# Mutating an antibody against a DUF6668 family protein

The binder covered a largely helical surface of a DUF6668 family protein from Actinomycetes, where hydrophobic side chains and exposed backbone lay among several arginines. The structures and binding outcomes described here were all computed, not measured.

Target: MPQPSYGLPVAAASMAPHGGWLWLGCHGGAGVSSLAHAVPGGLDAERLWPAPGAFRHPVVLVCRSHAAGLTAAQTAARQWASGAVPGADLLGLVVVADAPGALPRPLKDLLQLIRGGFPRTWLAPWVDAWRLGEPPAAHLPRQLQPLRRELAHLTGRQHG

Starting antibody Fv: VH: EVQLVESGGGLVQPGGSLRLSCAASGFTISSYVIHWVRQAPGKGLEWVAKIVEFLEITYYADSVKGRFTISADTSKNTAYLQMNSLRAEDTAVYYCSRELSLDSEQISDYWGQGTLVTVSS VL: DIQMTQSPSSLSASVGDRVTITCRASQDIYIYVAWYQQKPGKAPKLLIYSSDRLQSGVPSRFSGSRSGTDFTLTISSLQPEDFATYYCQQVYEGLEWTFGQGTKVEIK

The predicted pose of the binder on its target:
Amino acid sequence: MPQPSYGLPVAAASMAPHGGWLWLGCHGGAGVSSLAHAVPGGLDAERLWPAPGAFRHPVVLVCRSHAAGLTAAQTAARQWASGAVPGADLLGLVVVADAPGALPRPLKDLLQLIRGGFPRTWLAPWVDAWRLGEPPAAHLPRQLQPLRRELAHLTGRQHG
Amino acid sequence: EVQLVESGGGLVQPGGSLRLSCAASGFTISSYVIHWVRQAPGKGLEWVAKIVEFLEITYYADSVKGRFTISADTSKNTAYLQMNSLRAEDTAVYYCSRELSLDSEQISDYWGQGTLVTVSS
Amino acid sequence: DIQMTQSPSSLSASVGDRVTITCRASQDIYIYVAWYQQKPGKAPKLLIYSSDRLQSGVPSRFSGSRSGTDFTLTISSLQPEDFATYYCQQVYEGLEWTFGQGTKVEIK
């Protein structure tokens, strides 16, 4: 399996479908572990694109809301759009808040530009408990319920 | 005020070529996603292509892949649609539009007035 | 391939009438439908997104709804400026778009 010359690497071996999606971090510390715990239905694929095989796997990319995170997401978008990672069926990008409060204007502008390279983009809010490594509450934060509902719907759709 | 102005349409024979222009004002095209959408006479809207210039990413409808190329010239603040190997079914008014992001959707509310392309013998 | 089948292709109505336009998707596309209005010689104008969300500046007489793969645009009391052609659009494949064939609303 040839590896891409840039961006995220590709896994060495193909995998069987699992009925959901793969969470891919665009960079280290993107928040995949917290999302995987809070939003069931996806597997943590770390930072590896799925290998090509009989099935195209639904993928959700994840990045933080800082400049380096958004830039890593941009690189992953180019990689997928170029056809270099044919094992993936990209569902969209989750941008995990890096800080409390509204996104600063330069980062809002950058996000608007990179959204054009993704089918969908979601903003996940700042959650203090995740920063402290605490287990999630017994129920999903309200701000993430639309994400969970949409991803469940889309992955049922992707196999139809 | 955001404006998009299409030009370059005209009459052309099957197998011919045309280049359409979409001149933008009120915003910088390299900061936005630009689309081409066409409308055959008496028919509905059909999406053709988009360019995300900042990312150097382009997407095309299957009906035009290999024949049409979308591009941009940021120094002229203008997007282009190069149309080659034209067919009668390409006859349409061609609109350019700027993408508007609402919630998790990418839809368009800024459109030009369109330019007519007629492909006939 | 996602197909959007819009009905009726045209209708005649009087000022004050309630008008209903339907769009059916060929597969499940969740809420990812937009509605546009196009007047002769003009570009389309966005009315509704996410199947039932009203765009800013659009009169409240316009509304949208979804039932499975059936999507409906409703004008509760038709006004003279509403005589136009209306299009639905799917954005489930958000990189590529598909429009319905349109519904022309004409004065009776």

H: and L: mark the antibody's heavy and light chains, each numbered sequentially, and unprefixed residues belong to the target. At the start, CDR-H2 lay against Q74 to A81 and L110 to G116, while CDR-H3 reached R115. CDR-L3 crossed the F118–P119 loop to R120 and L154, and CDR-L1 met the helix carrying R149, E150 and H153.

## 1. Positions H:31, H:59 and L:92

Once S to R at position H:31, Y to H at H:59 and Y to M at L:92 were made, the predicted grip was far looser than the starting design's. H:S31 had grazed L113, H:Y59 had rested on A81, and L:Y92 on L154 and R157. No reliable pose emerged, and the mutations' effects could not be separated.

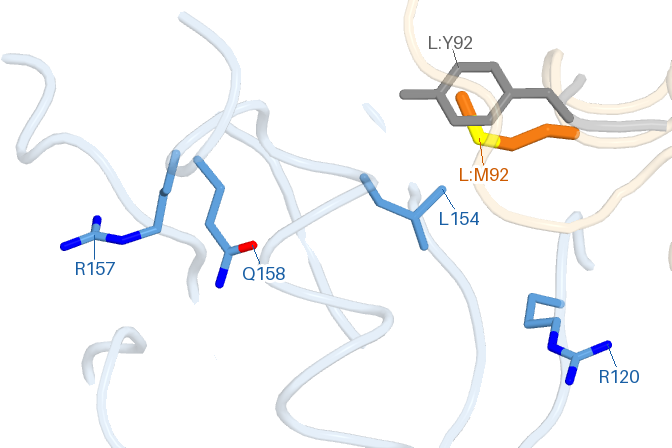
L:Y92M near R120, L154 and R157, with the old side chain gray, the new one orange and target residues blue. These views use one predicted model apiece and draw its polar contacts as dashes; the text follows the consensus of the predictions, so the two can differ.

## 2. Position H:50

The variant with K to H at position H:50 was predicted to bind less strongly than the running best. Lysine had hydrogen-bonded to the G116 backbone. The new complex was uncertain, but histidine was probably too short to replace that bond.

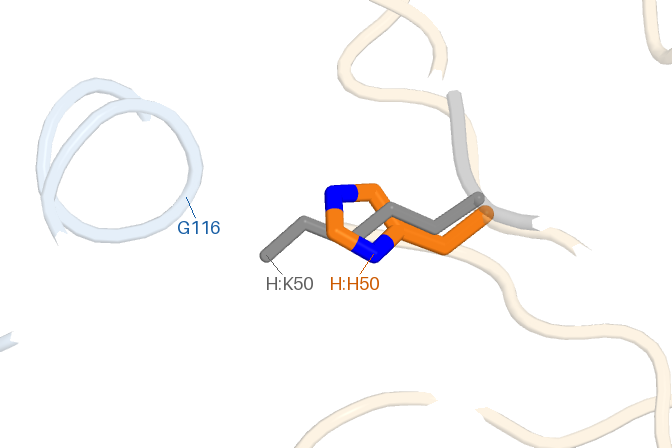
H:K50H beside G116.

## 3. Positions H:55, H:101 and L:92

With L to V at position H:55, S to W at H:101 and Y to D at L:92 installed, the modelled binder proved far inferior, with no settled placement. Valine may have lost leucine's reach to Q74 and I114, tryptophan may have crowded R115, and aspartate offered little to hydrophobic L154.

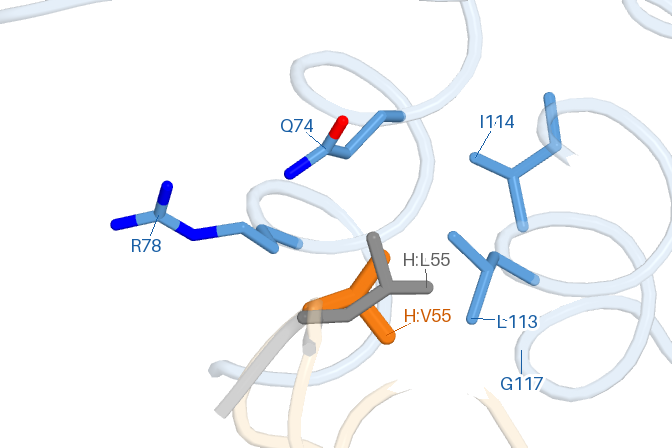
H:L55V near Q74, R78, L113 and I114.

## 4. Position H:31

The S to E variant at position H:31 was expected to bind less tightly than the running best. Serine had only brushed L113. A charge beside that leucine may have been unwelcome, though there was no dependable structure to confirm it.

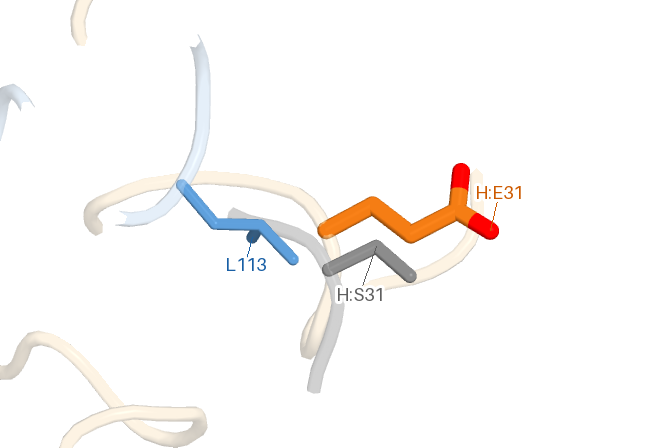
H:S31E beside L113.

## 5. Position L:92

Here Y to F at position L:92 raised predicted binding, and the variant became the running best. Phenylalanine kept the backbone hydrogen bond to R120 and the L154 contact, gave up R157, and nestled against R120, E150 and H153. Dropping the hydroxyl seemed to let the ring sit more snugly. Nearby, L:E93 gained P119, while H:S104 replaced H:D103 in bonding to R115.

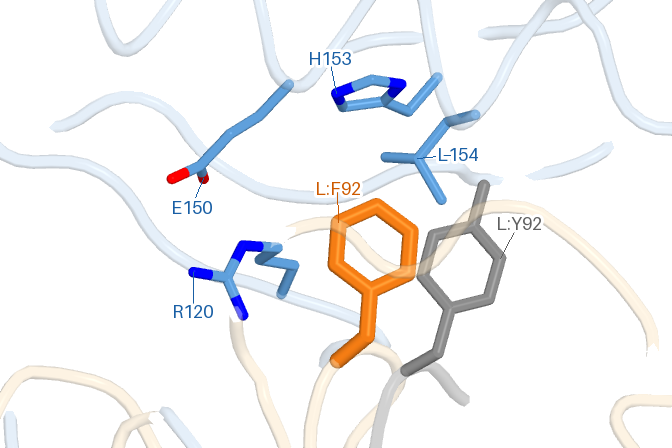
L:Y92F among R120, E150, H153 and L154, with the old binder laid onto the new pose.

## 6. Positions H:57, L:28 and L:32

Once I to A at position H:57, D to E at L:28 and Y to L at L:32 were made, the computed grip became far looser and the pose unclear. The mutations put at risk isoleucine's packing on A77, R78 and A81, aspartate's hydrogen bond to H153, and tyrosine's to E150, which leucine's side chain could not form.

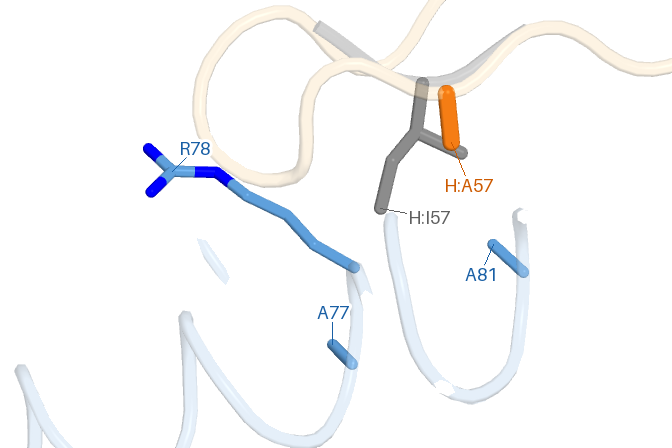
H:I57A near A77, R78 and A81, with the variant laid onto the earlier design's pose.

## 7. Positions L:30, L:92 and L:95

The variant with Y to W at position L:30, F to Y at L:92 and L to F at L:95 was predicted to bind far less strongly and could not be placed reliably. All three side chains grew, perhaps crowding L:30 against R149 and H153, L:92 against L154, or L:95 against W80, F118 and P119.

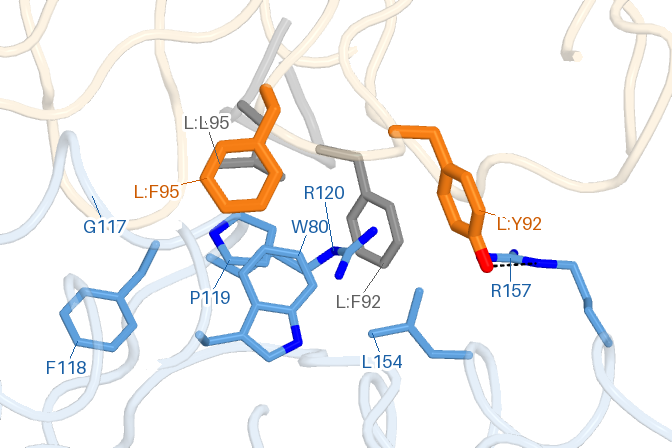
L:L95F and L:F92Y near W80, F118, P119, R120 and L154.

## 8. Position H:104

With S to N at position H:104 installed, the modelled binder proved roughly equivalent, and serine stayed. A hydrogen bond to R115 gave way to one from the binder's backbone to R120, and L:E93 left P119. The exchange looked about even.

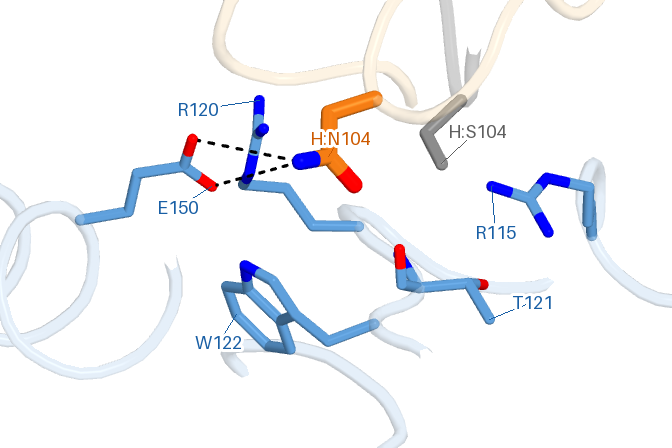
H:S104N near R115, R120 and T121.

## 9. Position L:91

The V to W variant at position L:91 was expected to bind far less tightly. Valine had scarcely reached R120, but that need not have meant free space. No trustworthy complex was obtained; the large indole may have displaced CDR-L3.

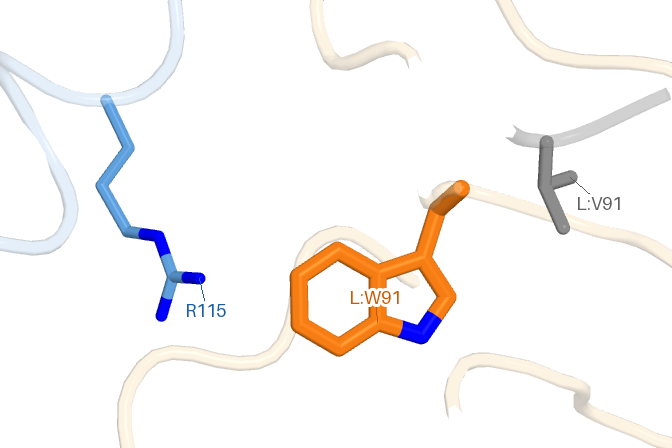
L:V91W near R115.

## 10. Positions H:57, L:93 and L:94

Here I to S at position H:57, E to I at L:93 and G to P at L:94 sharply lowered predicted binding and left the pose unresolved. L:E93 had touched P119, and L:G94 had formed a backbone-to-backbone hydrogen bond with it. Proline, rigid and lacking an amide hydrogen, could have broken that bond, while serine removed hydrophobic bulk beside A77 and A81.

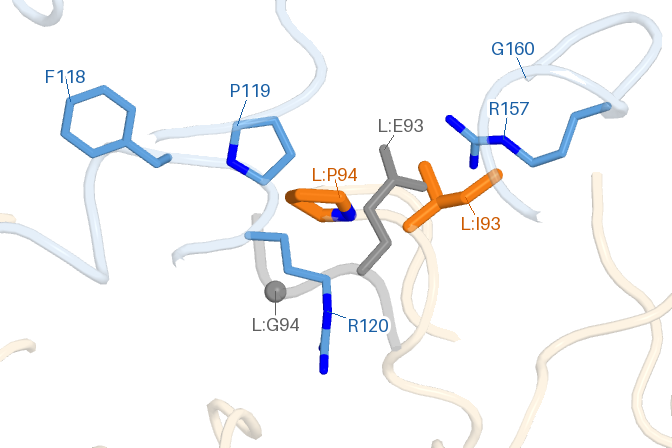
L:E93I and L:G94P near F118, P119 and R120, with the variant laid onto the earlier design's pose.

## 11. Position L:30

Once Y to F at position L:30 was made, the predicted grip was far tighter, giving a new running best. The ring lost its hydrogen bond to R149 but still lay on R149 and H153, and added E150. Close packing along this helix apparently mattered more than the hydroxyl. L:D28 traded packing on H153 for a backbone hydrogen bond to it, and H:Q106 settled against R115.

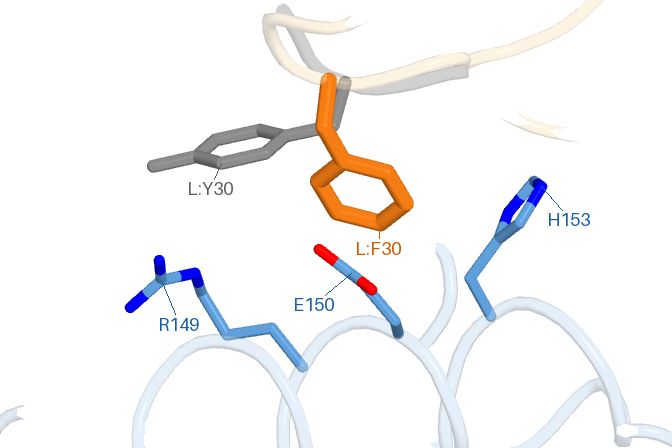
L:Y30F against R149, E150 and H153.

## 12. Positions H:57, L:92 and L:93

The variant with I to L at position H:57, F to V at L:92 and E to D at L:93 was predicted to bind far less strongly. Leucine kept only A81, valine kept only L154, and the shorter aspartate lost the salt bridge to R120. H:Y59 also let go of W80, A81 and G117. Gains at I114, R115 and R120 evidently did not compensate.

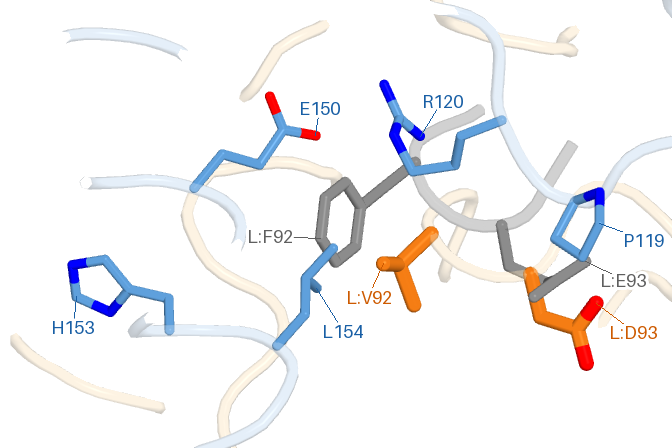
L:F92V and L:E93D near P119, R120, E150, H153 and L154.

## 13. Positions H:33, H:52 and L:94

With V to A at position H:33, V to I at H:52 and G to N at L:94 installed, the modelled binder proved superior, and all three were carried forward. Alanine stayed marginal to L113, and isoleucine covered L113 and G116 as valine had. Asparagine kept the backbone pairing with P119 and added a hydrogen bond to that backbone, a plausible but unisolated benefit. H:D103 regained its bond to R115 as H:S104 and H:Q106 lost theirs.

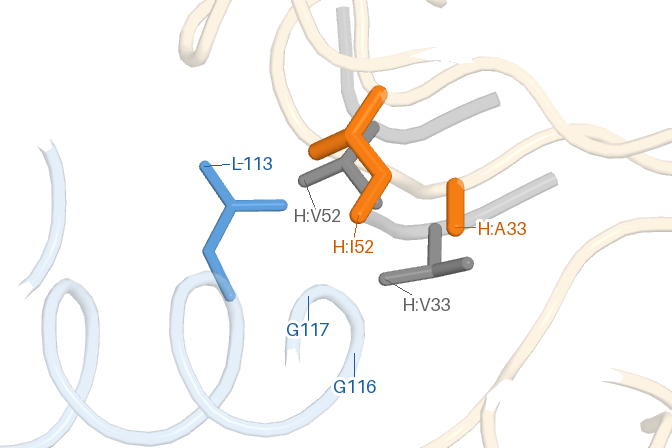
H:V52I and H:V33A near L113, G116 and G117.

## 14. Positions H:57, H:106 and L:32

The variant with I to V at position H:57, Q to T at H:106 and Y to A at L:32 was expected to bind far less tightly, and its placement was doubtful. Each side chain shrank, plausibly withdrawing H:57 from A77 and R78, H:106 from R115 and G116, and L:32 from E150.

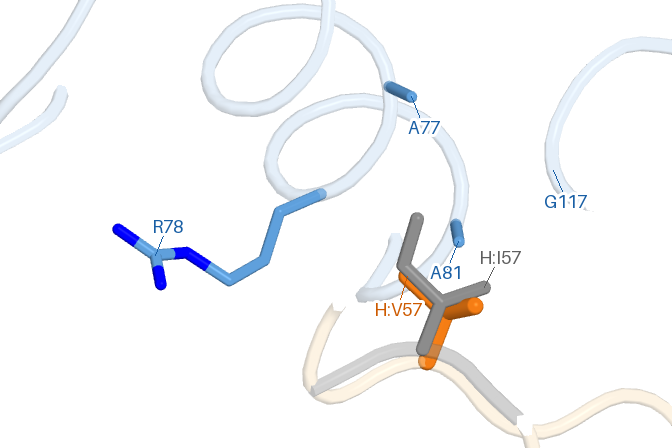
H:I57V near A77, R78 and A81.

## 15. Positions H:31, H:101 and H:104

Here S to L at position H:31, S to N at H:101 and S to P at H:104 lowered predicted binding. Leucine still only skimmed L113, asparagine kept Q112, and proline had no lasting contact. CDR-H3 appeared to rearrange: H:L100 and H:L102 gained backbone bonds to Q112, while H:D103 and H:Q106 lost contacts with R115. L:N94 also lost its extra bond to P119.

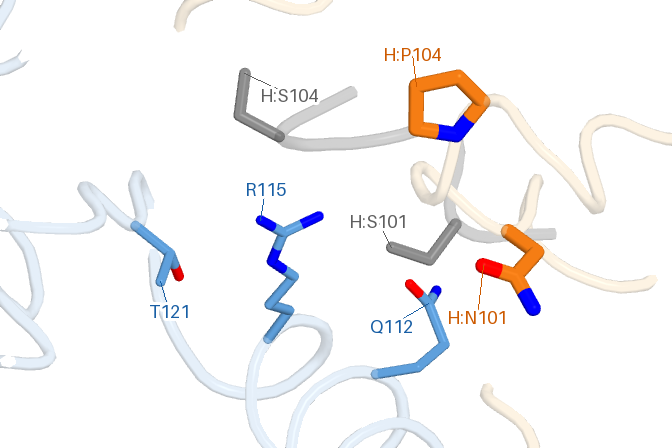
H:S101N and H:S104P near Q112, R115 and T121.

## 16. Position L:30

Once F to H at position L:30 was made, the computed grip was far looser. Histidine lost E150 and H153 and only grazed R149, and L:F92 lost H153 too. The smaller, polar ring seemed unable to sustain the packing the two phenylalanines shared.

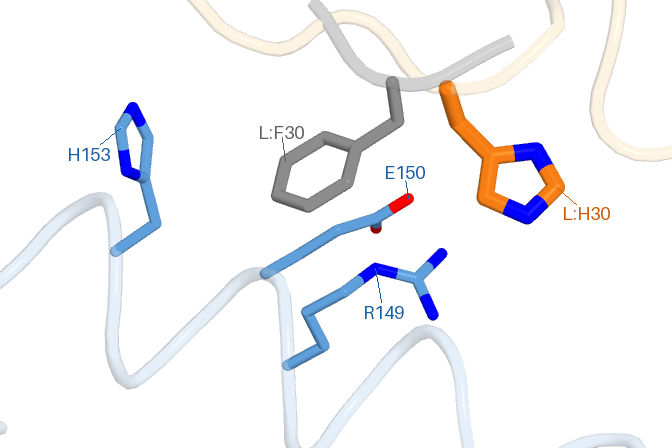
L:F30H near R149, E150 and H153.

## 17. Position L:92

The variant with F to Y at position L:92 was predicted to bind far less strongly. Tyrosine still touched R120, E150 and L154, but lost H153 and the backbone bond to R120. Heavy-chain contacts shifted too, including losses at A81 and R115. Again, the hydroxyl appeared to hinder the ring's seating.

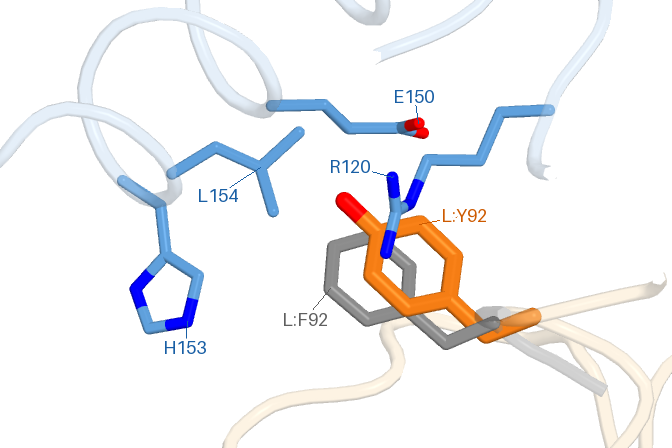
L:F92Y near R120, E150, H153 and L154.

## What the predictions favored

The best design was variant 13, carrying H:V33A, H:V52I, L:Y30F, L:Y92F and L:G94N. Its modelled interface was well defined, and it was predicted to bind far better than the start.

Final antibody Fv: VH: EVQLVESGGGLVQPGGSLRLSCAASGFTISSYAIHWVRQAPGKGLEWVAKIIEFLEITYYADSVKGRFTISADTSKNTAYLQMNSLRAEDTAVYYCSRELSLDSEQISDYWGQGTLVTVSS VL: DIQMTQSPSSLSASVGDRVTITCRASQDIFIYVAWYQQKPGKAPKLLIYSSDRLQSGVPSRFSGSRSGTDFTLTISSLQPEDFATYYCQQVFENLEWTFGQGTKVEIK

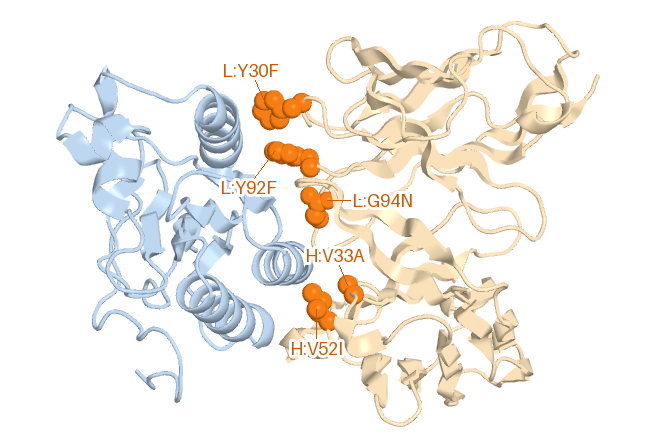
The final complex, with the target pale blue, the binder pale orange and side chains that differ from the start as orange spheres.

Most clearly, the predictions favored phenylalanine at L:30 and L:92, against R149, E150, H153 and L154. Tyrosine did worse at both, as did histidine at L:30. They also favored the reach of lysine at H:50 toward the G116 backbone.

The rest of the interface paired nonpolar side chains with the target's hydrophobic patches: H:I52, H:F54 and H:L55 on L113, H:I57 on A77, and H:Y59 and L:L95 on W80. Polar groups served E150 through L:Y32 and the P119 backbone through L:N94, with H:Q106 lying on R115. These preferences were less certain, since those positions were changed only in groups or not at all.

The predictions argued against tryptophan at L:91 and glutamate at H:31 and, more tentatively, against replacing H:I57 or L:Y32 or putting proline at L:94 or H:104.